# Nanobody interface with a bacterial spermine/spermidine acetyltransferase

The target was a bacterial spermine/spermidine acetyltransferase, an enzyme that acetylates polyamines. The site comprised a helical face, a neighbouring loop and strands, and a helix near the C-terminus. All structures and binding effects here came from prediction, not laboratory testing.

Target sequence: MYKYREATENDFNEICSLIKSREEMFLVYPKGNYPLTVAQITELSKERMELTVAVDEFGIVGFANIYDYNENEYVFIGNVIIEKQYRGKGLGKEIVSYMLEKAFVKYGLCEVRISVFSENIPALLLYSNFGFTPYALEERKNHEGRRVALIHMKMENNRLKGILLASRKK

Starting nanobody: QVQLQESGGGLVQAGGSLRLSCAASGYTDNIFVMGWYRQAPGKEREFVAAIFYAGTINYADSVKGRFTISRDNAKNTVYLQMNSLKPEDTAVYYCAAIVTGGSLSEYWGQGTQVTVSS

Modelled complex:
């Protein structure tokens, strides 16, 4: 299991190194420019909440945050980044789980949202397998100028509140 | 499918301790949260404690500081250590799990009786 903690400014250089290509940058932080820089993360940190790093004995291997907080309603999970060597090993599931747990437990929210590009098949499958379902699509252009869909997905806390309140159903 | 089996219930004097266990079997890879609920006679089932996949723990206020939830991932087992038990803790304790995998599914154990005598 990885350790999770709030990111600090001392972590920003390591976070930047998680993104290895322009394609990866588009998939996880399309408003930014490759290469990801400390300046860009610093600006991101002013707009986002719960900047979180996943850490192992060798360093930072994952990053995520939340944004667009709507009190007592929903929040988005964003900028889910996984070190390339750690992909396909369950870290994505774990970091998304951690961010979901924070949204549901710390913030008491009913709904969590996440957006994923149509080209990011591994993330799309991960979120679908978690129980996120699409609710909207928007057209975007990728880093090569081609049309892609930005797929907005959500997971509702009603079943998780159901386990917390399941005494009424069982 | 996930099956949940509780154990560790019984009769105990007020001030005593019990440790409940909930073993999960079947397709356990997608368990997102496991936890405990309890139901006293004539009352609604109420939340007790939960532990989430990534390690977040939540307790009901009525048990905070007295009960501790933990897990052993190698055994797919969740434990509830119940200390400083009171007669009002008397209830059937149910293990519950939420499983991911396209749609959220909930599973329940059959319950184990905890009786705290004064």
């Amino acid at each position: 299991m990885y350790k999770y903690r709030e990111a600090t400014e001392n972590d920003f250089n390591e976070i930047c190194s998680l993104i290895k290509s322009r394609e990866e940058m588009f998939l996880v932080y399309p408003k930014g420019n490759y290469p990801l820089t400390v300046a860009q993360i610093t600006e991101l940190s002013k707009e986002r909440m719960e900047l979180t790093v996943a850490v192992d004995e060798f360093g930072i291997v994952g990053f995520a945050n939340i944004y667009d907080y709507n009190e007592n309603e929903y929040v988005f999970i964003g900028n889910v980044i996984i070190e390339k060597q750690y992909r396909g090993k369950g870290l994505g599931k774990e970091i998304v789980s951690y961010m979901l747990e924070k949204a549901f437990v710390k913030y008491g929210l009913c709904e969590v949202r996440i957006s994923v590009f149509s080209e990011n098949i591994p993330a799309l499958l991960l979120y679908s397998n978690f129980g996120f379902t699409p609710y909207a699509l928007e057209e975007r252009k990728n880093h090569e100028g081609r049309r892609v869909a930005l797929i907005h997905m959500k997971m509702e806390n009603n079943r998780l509140k159901g386990i917390l309140l399941a005494s009424r159903k069982k | 499918q996930v099956q949940l089996q509780e154990s560790g219930g019984g009769l105990v004097q007020a001030g005593g301790s019990l440790r409940l266990s909930c073993a999960a079997s079947g397709y356990t890879d997608n368990i997102f949260v496991m936890g405990w609920y309890r139901q006293a006679p004539g009352k609604e089932r109420e939340f007790v404690a939960a532990i989430f996949y990534a390690g977040t723990i939540n307790y009901a206020d009525s048990v905070k500081g007295r009960f501790t939830i933990s897990r052993d991932n190698a055994k797919n087992t969740v434990y509830l250590q119940m200390n400083s038990l009171k007669p009002e803790d008397t209830a059937v304790y149910y293990c519950a799990a939420i499983v991911t995998g396209g749609s959220l599914s909930e599973y329940w154990g059959q319950g184990t009786q905890v009786t705290v005598s004064s």

Numbering is sequential along each chain, not by an antibody scheme. Each mutant was built on and compared with the incumbent, the best design up to that point.

## CDR2 and CDR3 at the starting interface

Y53F+S105Y was tried, and predicted binding dropped. Binder Y53 had packed against target K93, E94 and S97; phenylalanine exchanged K93 for M1, while Y105 only grazed target R159. Binder F32, A54 and N58 also lost packing, but neither substitution could be blamed alone.

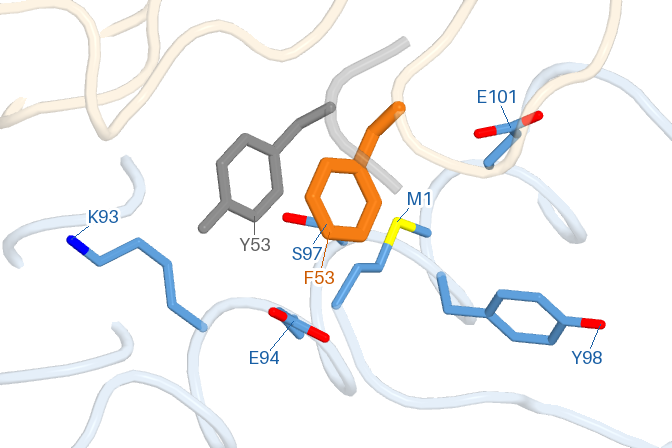
Y53F beside target K93, E94, S97 and E101, with the old side chain gray, the new one orange and target residues blue. The close-ups each come from a single predicted structure, whose polar contacts are dashed; the text goes by what most predictions agree on, which may be fewer bonds.

With T56W, modelled affinity slipped. The threonine side chain had hydrogen-bonded to target E101. Tryptophan gave that up for a bond to the target's Y98 backbone and broader packing, suggesting that a small hydroxyl suited this carboxylate better than bulk did.

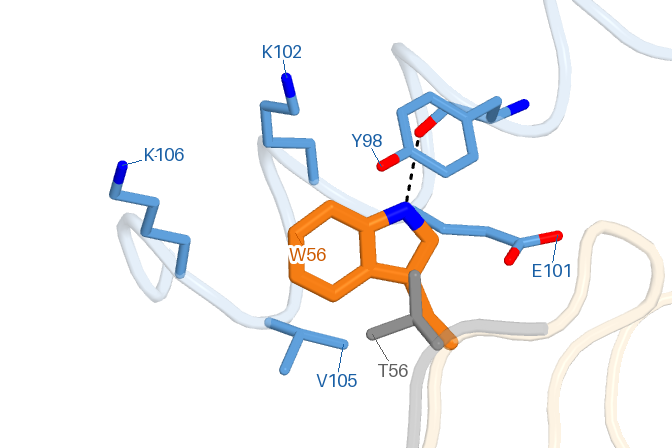
T56W with target Y98, E101, K102, V105 and K106.

S103K left predicted binding level with the incumbent and was not kept. Serine had no steady contact, and lysine only brushed target G131, apparently adding little.

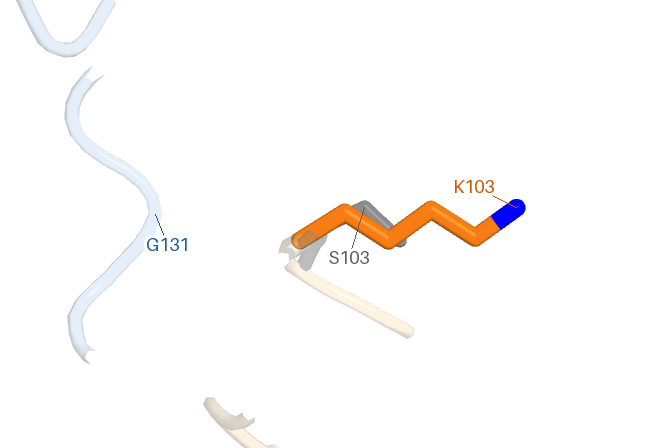
S103K with target G131.

The Y53K+T56H change hurt predicted binding badly, leaving no reliable pose. It removed both the aromatic ring on the target helix and the hydroxyl bonded to target E101. Lysine may also have been repelled by target K93.

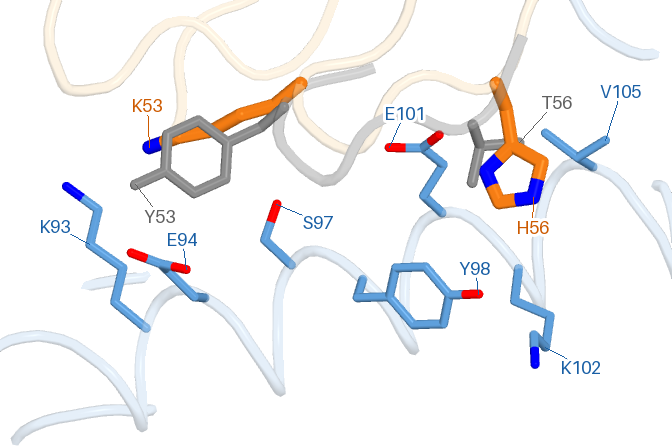
Y53K+T56H with target K93, E94, S97 and E101.

F52R+T56M also came out far worse in the model, with no dependable placement. Both original residues had packed on target E101 and V105. Losing the ring, the hydroxyl or both could have been responsible.

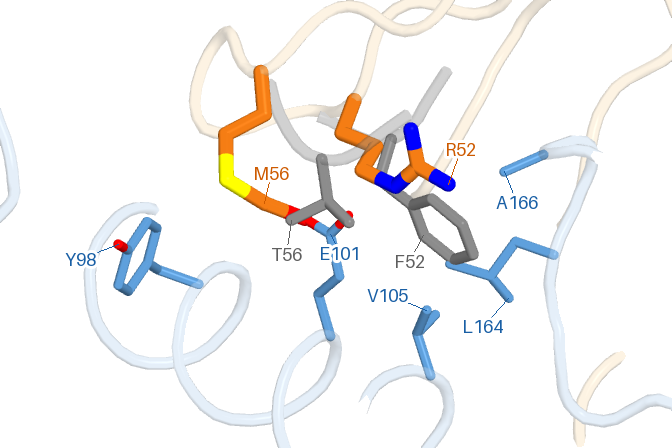
F52R+T56M with target Y98, E101 and V105.

When E106W was tried, predicted binding fell sharply and the pose became uncertain. Binder E106 had formed a salt bridge with target R159, which tryptophan could not reproduce; its bulk may also have interfered.

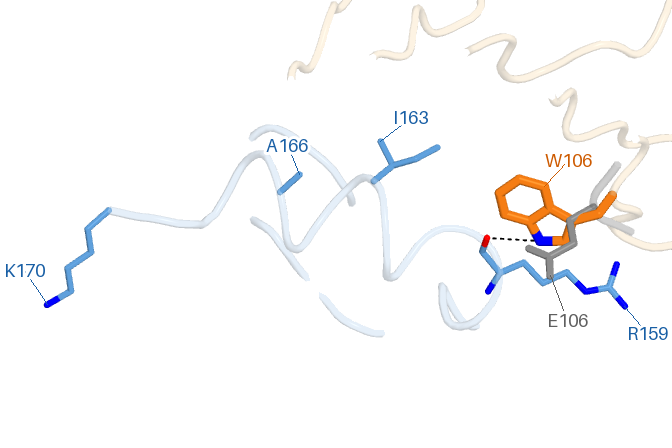
E106W with target R159, I163, A166 and K170.

## The C-terminal helix and the adjoining strand

With A50L, modelled affinity climbed, and this mutant became the incumbent. Alanine had made no steady contact, whereas leucine reached target I163, plausibly filling a hydrophobic gap. The pose shifted: binder N30 gained contacts with target N129 and F130, and binder F52 with target L164, although binder F32, Y53 and A54 each lost an interaction.

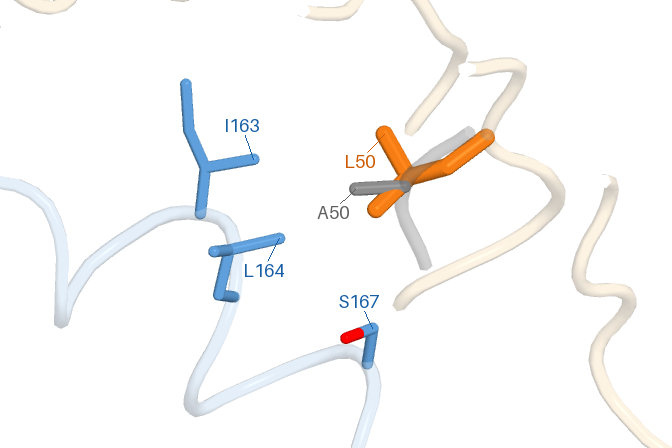
A50L with target I163, L164 and S167.

Y53V+L104Y sent predicted binding far below the incumbent. Binder L104 had by now settled against target F104, M155, N157 and L160, with a backbone hydrogen bond to target E156. Tyrosine held none of these, and V53 only skimmed the target helix, so two patches weakened together.

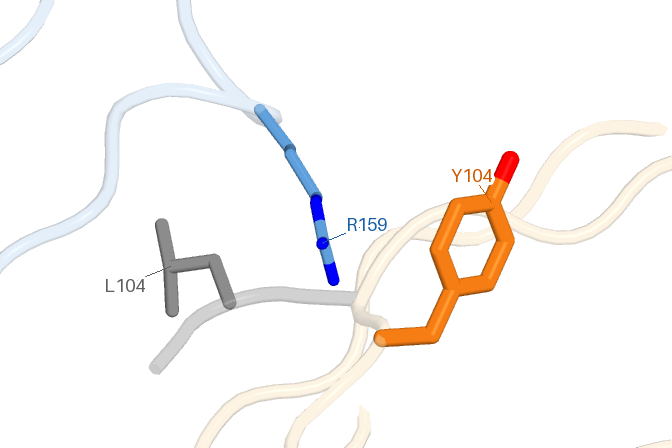
L104Y with target R159, the old binder superimposed on the new pose.

The L104I change hurt predicted binding. Isoleucine still touched target M155 and L160 and reached R159, but lost F104, N157 and the bond to E156. Binder G102 also lost backbone bonds to target G131 and E156. Since the two side chains are isomers, shape evidently mattered beyond hydrophobicity.

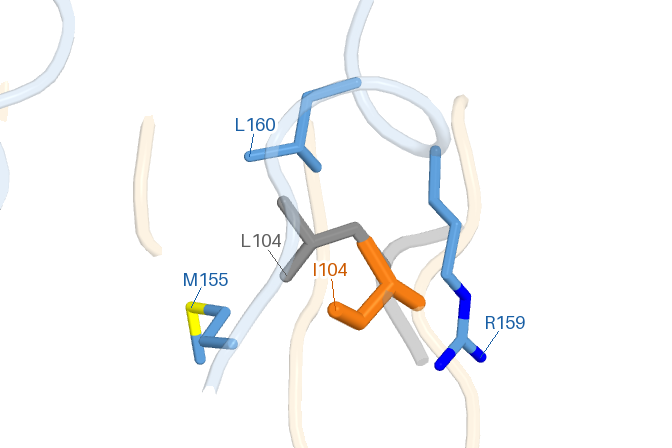
L104I with target M155, R159 and L160, the old binder superimposed on the new pose.

## The helical face and its neighbours

F32W+A54S ranked better in the model and became the incumbent. Tryptophan kept phenylalanine's packing on target S97, L100 and E101, extended it to F104 and L164, and hydrogen-bonded to S97. Serine kept alanine's contact with target Y98 and added bonds to S97 and E101. Both offered polar groups to a partly polar helix, but their contributions were not separated.

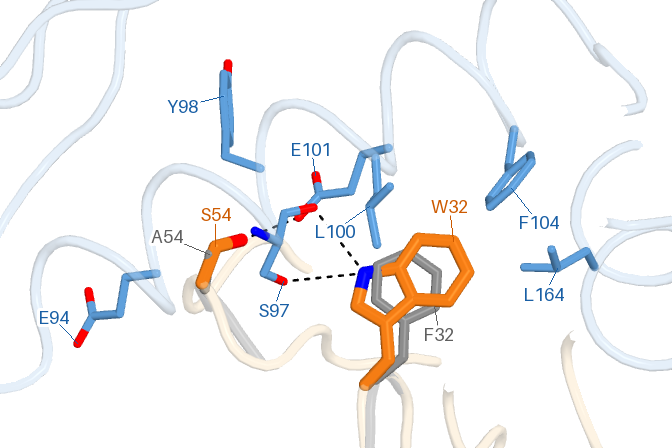
F32W+A54S with target S97, Y98, L100, E101, F104 and L164.

W32S+S103R was tried, and predicted binding dropped steeply, without a trustworthy pose. Serine could not span the surface that tryptophan had covered. That seemed the likelier cause, since binder S103 had only brushed target E156, though arginine was never tested alone.

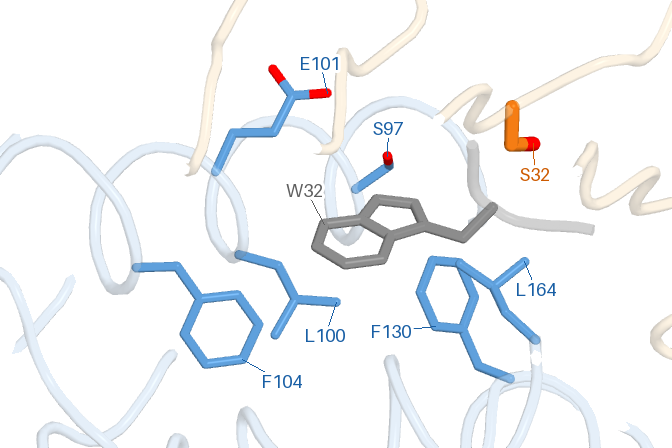
W32S with target S97, L100, E101, F104 and L164.

With L50W+F52M, modelled affinity fell a long way. W50 bonded to the target's L164 backbone but lost leucine's packing on I163 and S167, while M52 kept target E101 and lost V105. Binder S54 also lost its bond to target E101, so the larger ring may have disturbed its surroundings.

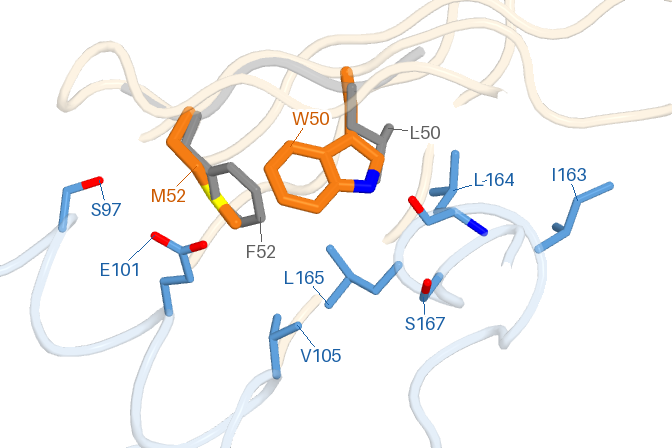
L50W+F52M with target E101, V105, I163, L164 and S167.

Y53F+G101P left predicted binding far behind the incumbent. F53 lacked tyrosine's contact with target K93. Glycine had lain lightly against target F130, G131 and M155, whereas proline packed on target S97 and L100 in a shifted pose, and binder N30 lost target N129 and F130. Proline's rigidity may have redirected CDR3.

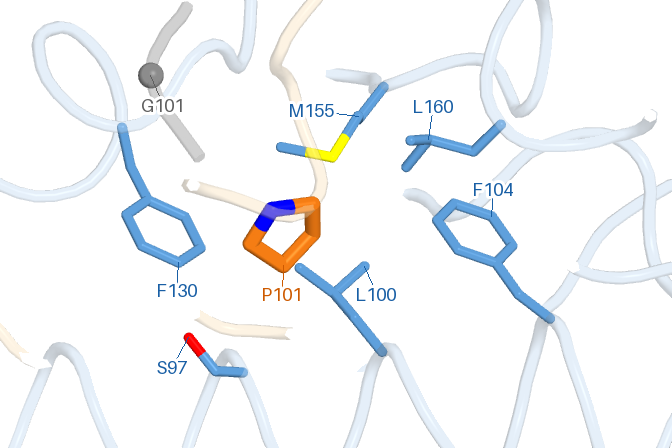
G101P with target S97, L100, F130 and M155, the old binder superimposed on the new pose.

The N30W+L104E change greatly hurt predicted binding. W30 left target N129 and F130 for K93, E94 and S97, and E104 lost all of leucine's contacts, as might be expected of a charge in a largely hydrophobic patch. The pose moved, and binder W32 lost its bonds to target S97.

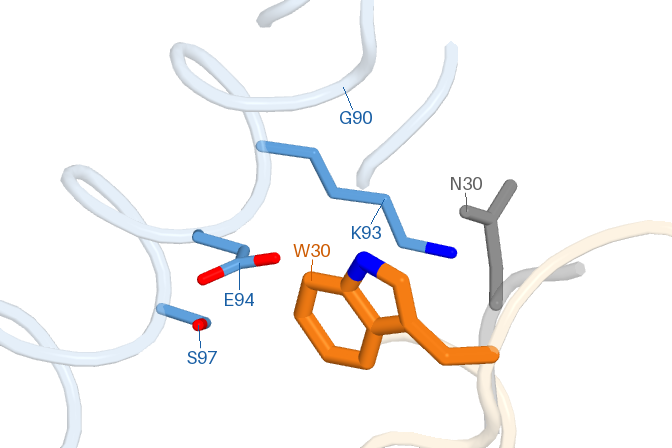
N30W with target K93, E94 and S97, the old binder superimposed on the new pose.

V33G+I98V ranked better in the model and was kept. Neither valine nor glycine at binder position 33 made steady contact, and V98 retained target I163 while giving up L164. A like-charge approach between binder K64 and target K170 disappeared, but the contacts did not clearly explain the gain.

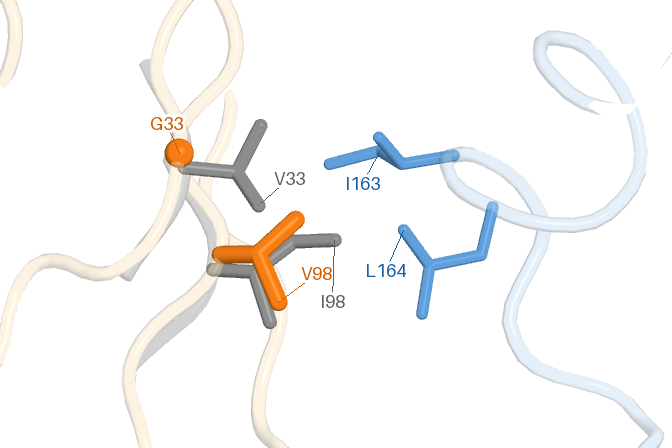
V33G+I98V with target I163 and L164.

## The resulting complex

The best design carried F32W+V33G+A50L+A54S+I98V. It was predicted to bind far better than the start, with a confidently modelled interface.

Final nanobody: QVQLQESGGGLVQAGGSLRLSCAASGYTDNIWGMGWYRQAPGKEREFVALIFYSGTINYADSVKGRFTISRDNAKNTVYLQMNSLKPEDTAVYYCAAVVTGGSLSEYWGQGTQVTVSS

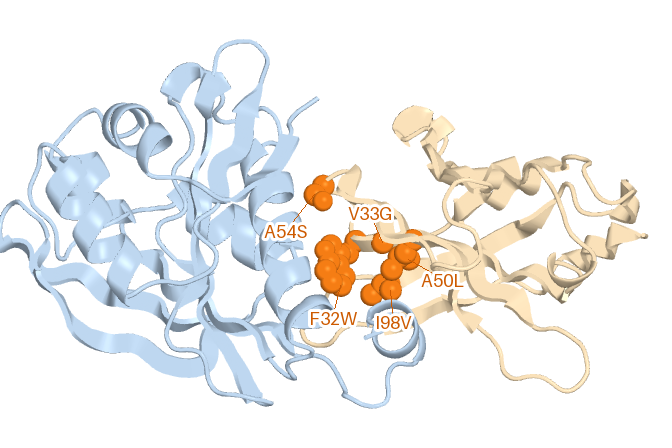
The final complex, with the target pale blue, the binder pale orange and side chains differing from the start as orange spheres.

## What the target wants

Along the target helix from K93 to V105, the predictions favored aromatics at binder positions 32, 52 and 53, with tryptophan at 32, and small hydroxyl side chains at 54 and 56 facing target E101. Around target I163 they favored binder Y37 and modest aliphatics at 50 and 98, although L50 itself showed no steady contact in the final model.

At the target's loop and strand, they favored binder N30 against N129 and F130, flexible glycines at binder 101 and 102, and leucine specifically at binder 104. Glutamate remained preferable to tryptophan at binder 106, even though its early salt bridge did not persist.

The predictions argued against tryptophan at binder 56 and, from paired substitutions only, against bulk at 30 or 50, a small residue at 32, replacing the aromatics at 52 or 53, proline at 101, and charge or an aromatic ring at 104.